# A minibinder against an HK97 gp10 family phage protein

The starting design was a 72-residue minibinder with two helices and three strands, laid against an HK97 gp10 family phage protein from Hyphomicrobiales.

Target sequence: MPNVLKVQGLEALNRKLARMPAAAKTQIRAALDSSADEMVSMARTLAPVLEGDLKNSIEKIDGSHELQILVRAGGGAAGLAYIAEYGHGKAAPRPFFWPAYRSLRKRIRSRLTRAINKAAKGAAK

Starting binder: MTEEERELLRELLESGQLVYDEEKGMALIYVPRRRKGRPPEMHLFAAAEEEALRATLREVIRMRREEAEDAQ

Computed backbone of the complex, before any changes:
């Protein structure tokens, strides 16, 4: 795979993960789930109170494989989430998603790093 | 990888929208959406397959193109 993305090491890591024991993948997945849950909870806390459907729309969604998770405000409330975060017409922005992300990104990084390191040590055994 | 993808990656890293640990293969991406009906997302990857990460970047590029066209 050509190294044009500046995300060097992905190819080597993918090969390492293809050989990873299922228990190690489960451990890393648990950290992803916990991190996504924190993001959902924080975003719901910061979401404008007047829009109950918006809070309920904030969801954790499985990605294309077990080591990818998404968090979004979606479904029938996607328009409300857009308007709240970015504003529209005369409605001023009332951001909630970016502040949730910004407040949690270092904690999430630390959690995932620890889980990956622990899984890698276990796989070496 | 296109020049556009490289430029986006740089922007995301500088803004803090992307947190990436190349050695661990971990990425956390905040994806802003500016088009009506397209709310923001956060993507979490651990040991991301290169194709999945690239697919996410291409989607962000597509949304950025749509945003720029709407601004014109």
């Amino acid at each position: 795979m050509p190294n044009v993305l500046k995300v060097q090491g992905l190819e080597a890591l993918n090969r390492k993960l293809a050989r990873m024991p299922a228990a190690a993948k489960t451990q890393i997945r648990a950290a992803l789930d916990s991190s996504a849950d924190e993001m959902v909870s924080m975003a719901r806390t910061l979401a404008p109170v007047l829009e109950g459907d918006l809070k309920n729309s904030i969801e954790k969604i499985d990605g294309s494989h077990e080591l990818q998770i998404l968090v979004r405000a979606g479904g029938g409330a996607a328009g409300l989430a857009y308007i709240a975060e970015y504003g529209h017409g005369k409605a001023a922005p009332r951001p909630f998603f970016w502040p949730a992300y910004r407040s949690l990104r270092k904690r999430i990084r630390s959690r995932l790093t620890r889980a990956i390191n622990k899984a890698a040590k276990g796989a070496a055994k | 990888m296109t020049e556009e993808e490289r430029e986006l990656l740089r922007e995301l890293l500088e803004s803090g929208q992307l947190v990436y640990d190349e050695e661990k293969g971990m990425a956390l991406i905040y994806v802003p959406r500016r088009r009506k009906g397209r709310p923001p997302e956060m993507h979490l990857f651990a040991a991301a397959e290169e194709e999945a990460l690239r697919a996410t970047l291409r989607e962000v590029i597509r949304m950025r193109r749509e945003e720029a066209e709407d601004a014109q």

The binder's third strand ran alongside a target strand, with Met42, Leu44 and Ala46 making backbone hydrogen bonds to target Val71, Ile69 and Leu67. On its second strand, Met26, Leu28 and Tyr30 covered the target's helical surface from Phe97 to Ile116. The loop joining these two strands reached toward target Tyr82 and Tyr86.

All structures and binding effects here were computed, and none is an experimental result. Each variant was made from, and compared with, the best design so far, called the parent.

## The paired strand and nearby loops

The variant p.Glu41Trp/p.Ala46Leu had lower predicted affinity than the starting design. Binder Trp41 lay against target Ala73 and Gly74, giving up the glutamate's salt bridge to Arg72. The pose shifted, and binder residue 46 moved from target Leu32 to Ser35 and Ala36, switching its backbone partner from Leu67 to Ile69. Either substitution could have been responsible.

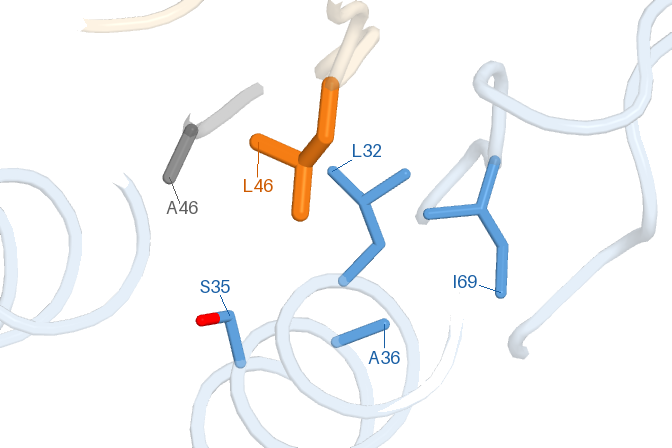
The p.Ala46Leu site near target Leu32, Ser35, Ala36 and Ile69, with the old side chain gray, the new one orange and target residues blue. Each close-up shows one of several predicted models, with close polar atoms joined by dashes; the text counts only contacts that most of the models share.

With p.Met42Leu, predicted affinity was higher, and this variant became the parent. The leucine kept the backbone bond to target Val71 and still touched Met39, Phe97 and Tyr101, though it no longer packed against Val71 or Ile108. A less flexible hydrophobic side chain may have suited this patch. Binder Tyr30, His43 and Glu49 also gained hydrogen bonds, while Asp21 lost its salt bridge.

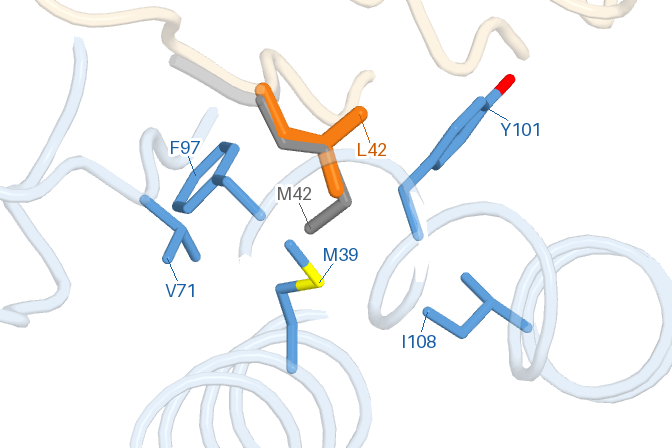
The p.Met42Leu substitution among target Met39, Val71, Phe97, Tyr101 and Ile108.

Combining p.Gly16Pro/p.Arg33Gln lowered predicted affinity. In a shifted pose, the binder backbone at position 16 bonded to target Arg109 instead of Tyr101 and Arg105. Binder Arg33 had rested on target Tyr82 and Tyr86, whereas glutamine found no lasting partner. Both proline's restricted backbone and the loss of arginine's reach were plausible costs.

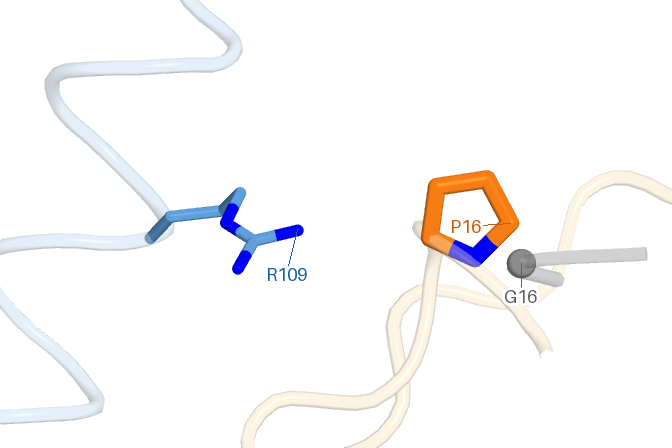
The p.Gly16Pro substitution beside target Arg109, with the old binder laid onto the new pose.

For p.Gly37Ala/p.Leu44Gly, predicted affinity was much lower. Binder position 37 only grazed the target in either form. Binder Gly44 kept the backbone bond to target Ile69 but lost leucine's contact with Ser35, and the pose shifted. Glycine tends to destabilize strands, making it a reasonable suspect, although it was not tested alone.

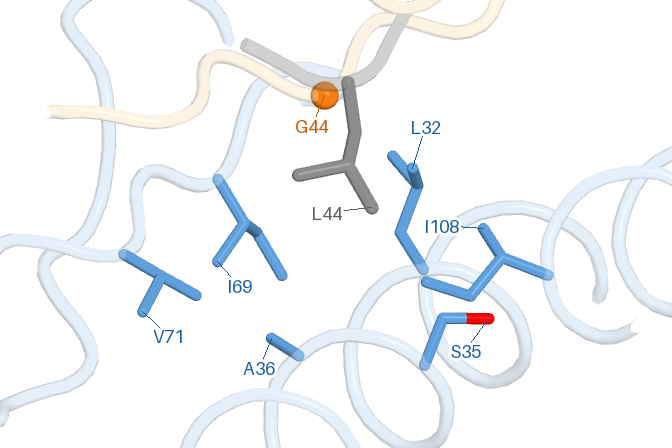
The p.Leu44Gly site with target Leu32, Ser35, Ala36, Ile69, Val71 and Ile108.

On its own, p.Ala48Ser gave much lower predicted affinity. The alanine had sat at the fringe of target Leu17 and His65; the serine met Met20 as the binder shifted. Farther away, binder Met26 lost target Leu112 and binder Gly16 lost its bond to target Tyr101. The local contacts did not explain so large an effect.

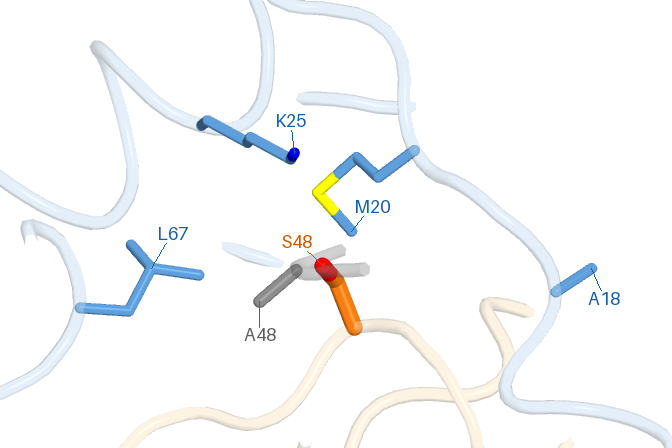
The p.Ala48Ser substitution near target Ala18, Met20, Lys25 and Leu67.

The pair p.Glu22Gln/p.Gly37Ile sent predicted affinity far lower. Binder position 22 had no stable contact before or after, and Ile37 merely brushed target Tyr82. The pose shifted, separating binder Glu49 from target His65. The binder's loop may have needed glycine's flexibility at 37, but both replacements there came with another substitution.

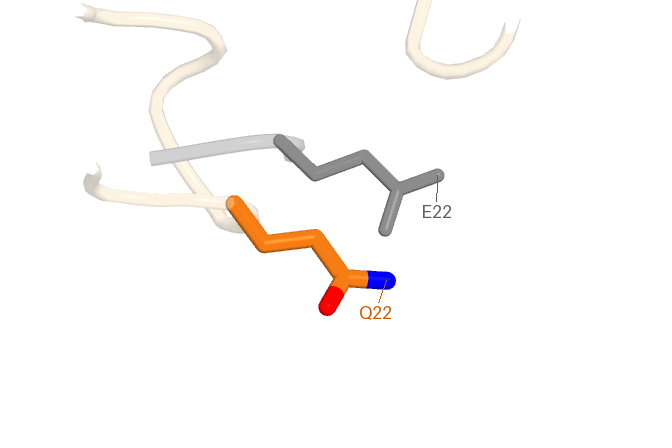
The p.Glu22Gln site, with no target residue near enough to draw.

With p.Pro39Phe, predicted affinity was much lower. Binder Pro39 had nestled against target Ala73 and Ala78, just ahead of the paired strand. The variant could not be placed reliably on the target, so its contacts were unknown. Proline's compact ring may have helped shape the approach to that strand.

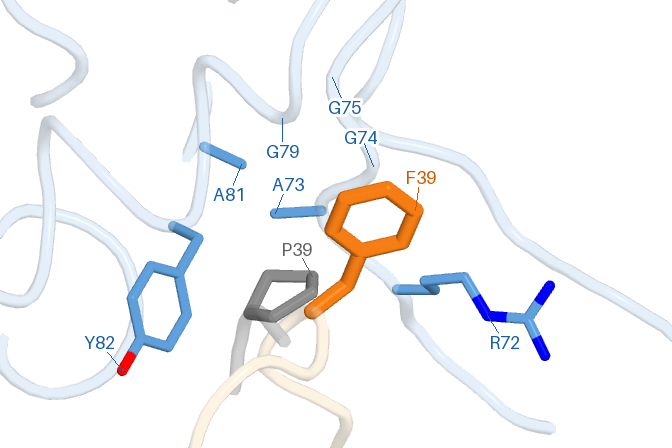
The p.Pro39Phe site with target residues including Arg72, Ala73, Ala81 and Tyr82.

The variant p.Arg33Phe/p.His43Thr had far lower predicted affinity. Binder residue 33 left target Tyr82 and Tyr86 for a glancing contact with Trp98 in a shifted pose. Binder Thr43 still touched target Gln68 but lacked histidine's hydrogen bond to it and its packing against Leu70. Both sites lost interactions, so neither could take the blame alone.

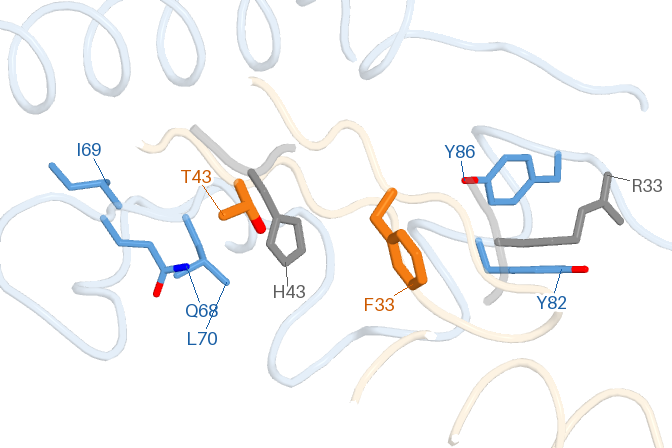
The p.Arg33Phe/p.His43Thr substitutions with target Gln68, Ile69, Leu70, Tyr82 and Tyr86.

## The strand's flanks and the aromatic patch

Introducing p.Pro32Glu/p.Ala46Ile made predicted affinity much higher, and both substitutions were carried forward. Where binder Pro32 had hardly reached target Tyr86, glutamate lay against it and formed a hydrogen bond. Binder Ile46 spread its larger hydrophobic side chain across target Leu32, Ser35, Ala36 and Ile69.

The strand pairing also slid by two residues: binder position 46 now bonded to target Ile69, and binder Leu42 to target Ala73. Position 46 had made the same switch in p.Glu41Trp/p.Ala46Leu, so that switch alone seemed insufficient. The two new side chains' contributions could not be separated.

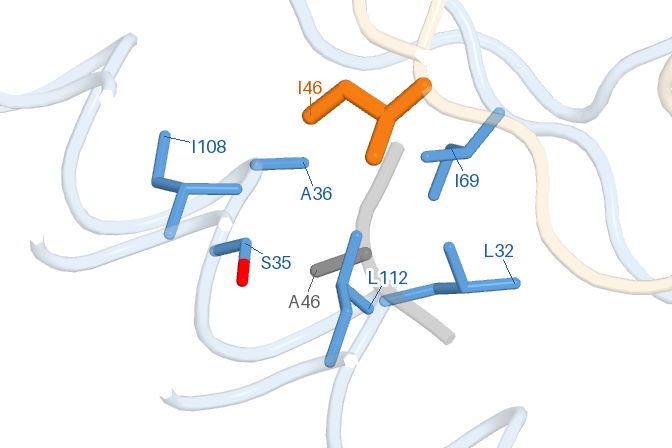
The p.Ala46Ile substitution among target Leu32, Ser35, Ala36, Ile69, Ile108 and Leu112.

Against this parent, p.Ala48Trp had lower predicted affinity. Binder Ala48 had been making a backbone bond to target Leu67. Tryptophan instead packed against target Leu17, Met20 and Leu67 in a different pose, suggesting that its bulk did not fit the existing arrangement at the end of the strand.

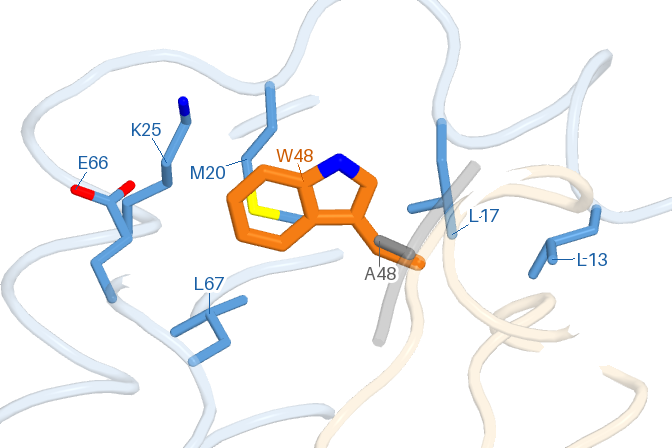
The p.Ala48Trp site with target residues including Leu17, Met20 and Leu67.

After p.Tyr30Ala, predicted affinity was much lower. Binder Tyr30 had sat among target Phe97, Trp98 and Tyr101 while hydrogen bonding to the Trp98 backbone. Alanine kept only a faint contact with target Tyr101, and the pose shifted. The tyrosine probably served as an anchor, offering both a ring and a polar tip to this aromatic cluster.

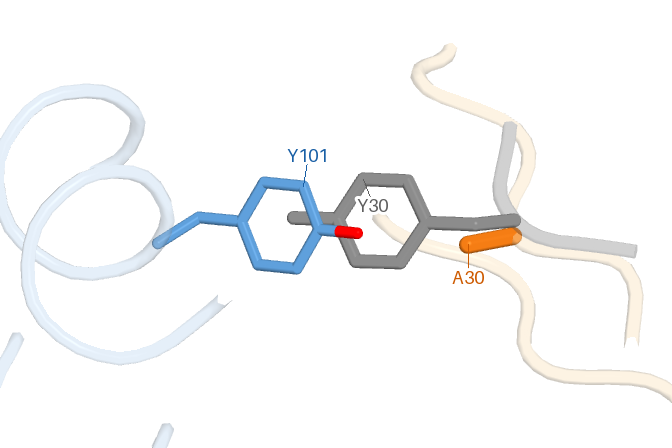
The p.Tyr30Ala substitution beside target Tyr101.

The combination p.Leu42Trp/p.Ala47Tyr lowered predicted affinity. Binder Trp42 kept the backbone bond and the contact with target Phe97, and also reached Gly74, Tyr82 and Phe96. Binder Tyr47 settled on target Gln68. However, binder Glu32 and Arg34 lost their hydrogen bonds to target Tyr86 and Tyr82, which may have outweighed the added packing.

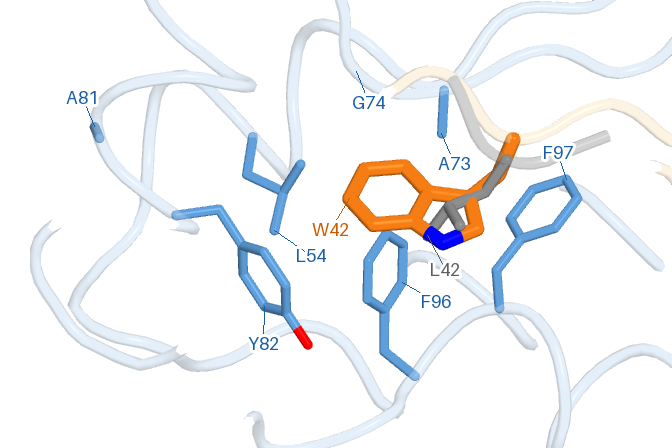
The p.Leu42Trp site with target residues including Ala73, Gly74, Tyr82, Phe96 and Phe97.

For p.Tyr30Phe/p.Arg34Lys, predicted affinity came out lower. Although both changes were chemically conservative, the binder adopted a different pose. Its residue 30 left the aromatic cluster for target Arg109 and Leu112, and its residue 34 moved from target Tyr82 to Trp98. Losing either the hydroxyl or the guanidinium group could have removed a bond that set the orientation.

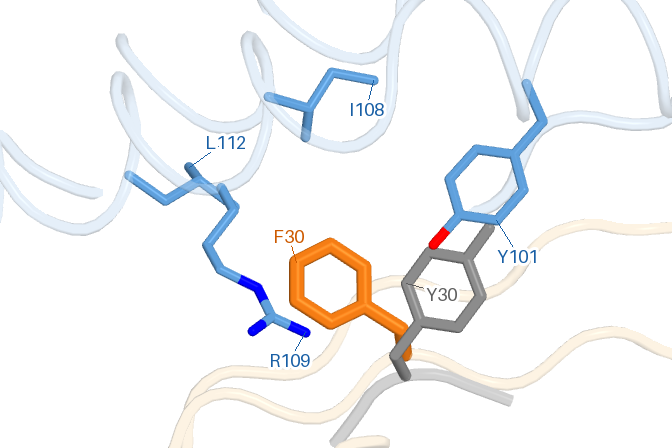
The p.Tyr30Phe substitution with target Tyr101, Ile108, Arg109 and Leu112.

The substitution p.Glu32Asp left predicted affinity about the same, so the parent was retained. Aspartate preserved both the packing and the hydrogen bond with target Tyr86. In this setting, either length of acidic side chain appeared adequate.

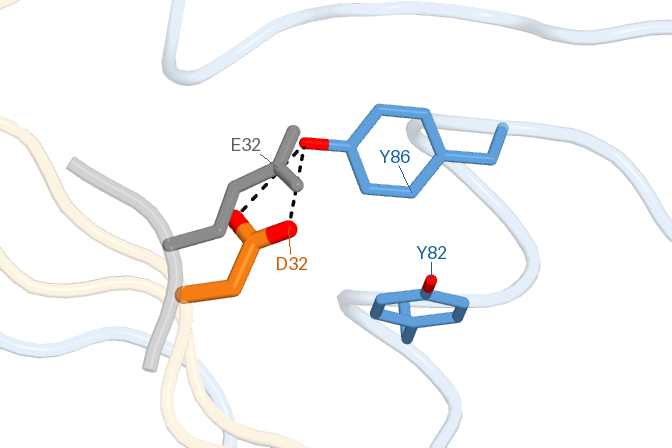
The p.Glu32Asp substitution beside target Tyr82 and Tyr86.

## The second helix and the binder's sheet

With p.Leu18Ala/p.Ala55Val, predicted affinity was higher, and the pair joined the parent. Both sites stayed marginal, binder residue 18 near target Tyr101 and binder residue 55 near target Ser64 and Gln68. Elsewhere on the binder's second helix, Glu51 gained contact with target His65, and Glu59 a hydrogen bond to target Ser64. The benefit may have come indirectly, from how that helix settled, and could not be assigned to either substitution.

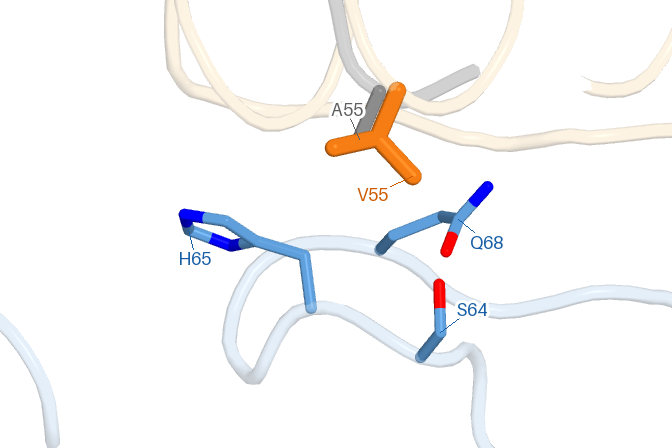
The p.Ala55Val substitution near target Ser64, His65 and Gln68.

The variant p.His43Ala/p.Thr56Ala showed lower predicted affinity. Binder His43 had lain across target Leu70 and Arg72, and binder Thr56 had hydrogen bonded to target Gln68. The alanines, short and unable to form side-chain hydrogen bonds, only skimmed those residues. Either loss could have mattered.

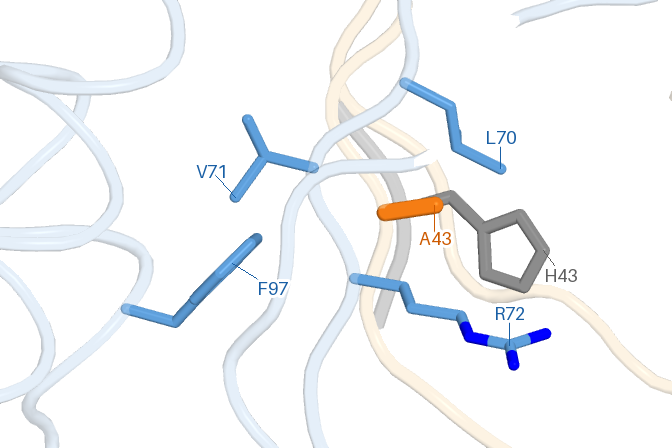
The p.His43Ala site with target Leu70, Val71, Arg72 and Phe97.

After p.Glu41Gln/p.Leu42Ile, predicted affinity was essentially unchanged, and neither substitution was kept. Binder Ile42 reproduced leucine's backbone bond to target Ala73 and its packing against Glu85 and Phe97. Binder Gln41 stayed on target Arg72 and added a hydrogen bond to the Gly74 backbone, with no evident net benefit.

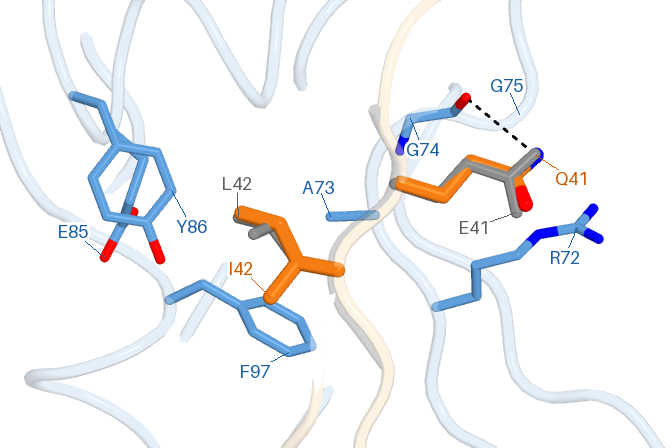
The p.Glu41Gln/p.Leu42Ile substitutions with target residues including Arg72, Ala73, Gly74, Glu85 and Phe97.

The pair p.Gln17Arg/p.Ala18Gly roughly matched the parent in predicted affinity and was not adopted. Binder Arg17 leaned on target Trp98 as glutamine had, although the backbone bond to target Tyr101 was gone. Binder residue 18 remained at the edge of the interface, consistent with a small direct role.

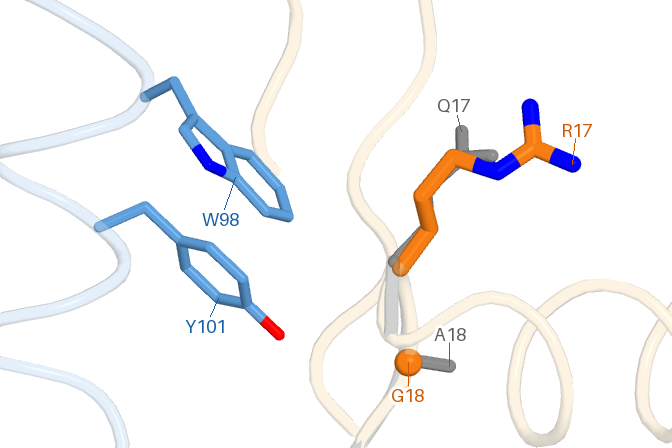
The p.Gln17Arg/p.Ala18Gly substitutions beside target Trp98 and Tyr101.

With p.Glu32Asp/p.Glu59Asp, predicted affinity was much lower. Both side chains kept their charge but became one carbon shorter. Binder Asp59 lost the hydrogen bonds to target Ser64 and Gln68, and binder Asp32 lost the bond to target Tyr86. Because p.Glu32Asp alone had been neutral, position 59 was the likelier cause. That test used an earlier parent, however, and the two shortenings may have compounded each other.

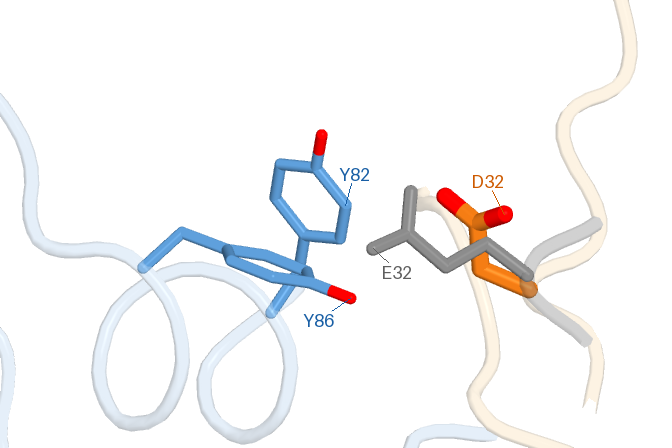
The p.Glu32Asp site in this variant, with target Tyr82 and Tyr86.

## The whole interface

The best design carried p.Leu18Ala/p.Pro32Glu/p.Met42Leu/p.Ala46Ile/p.Ala55Val. Its predicted affinity was much higher than that of the starting design, and its interface was modelled with confidence.

Final binder: MTEEERELLRELLESGQAVYDEEKGMALIYVERRRKGRPPELHLFIAAEEEALRVTLREVIRMRREEAEDAQ

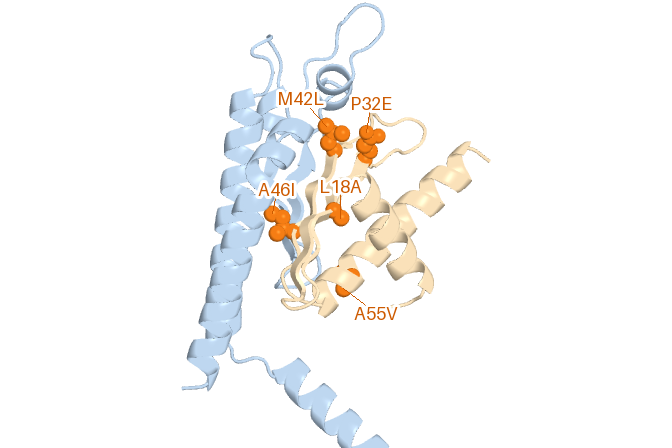
The final complex, with the target pale blue, the binder pale orange and the side chains that differ from the start as orange spheres.

The predictions favored a binder strand paired through positions 42, 44, 46 and 48 with target Ala73, Val71, Ile69 and Leu67. Along it, they favored medium-sized hydrophobic side chains: leucine or isoleucine at 42, leucine at 44 and isoleucine at 46, followed by a small alanine at 48. Beside the strand, binder Tyr30 suited the target's Phe97, Trp98 and Tyr101 cluster, while binder Met26 and Leu28 covered the adjoining helix.

Around that core, the models preferred polar side chains with enough reach: an acidic residue at binder position 32 for target Tyr86, arginine at 34 for target Tyr82, and threonine at 56 and glutamate at 59 for the target's Ser64 and Gln68 region. Many of these preferences rested on paired substitutions, so they were less certain than those for binder Tyr30, Pro39, Leu42 and Ala48.

The predictions argued against stripping the ring from binder position 30, putting phenylalanine at 39, or placing serine or tryptophan at 48. More tentatively, they disfavored glycine within the paired strand and replacement of the binder's loop glycines at 16 and 37. Extra bulk was no shortcut: every variant that put a new aromatic side chain in or next to the paired strand had lower predicted affinity, even when it touched more of the target.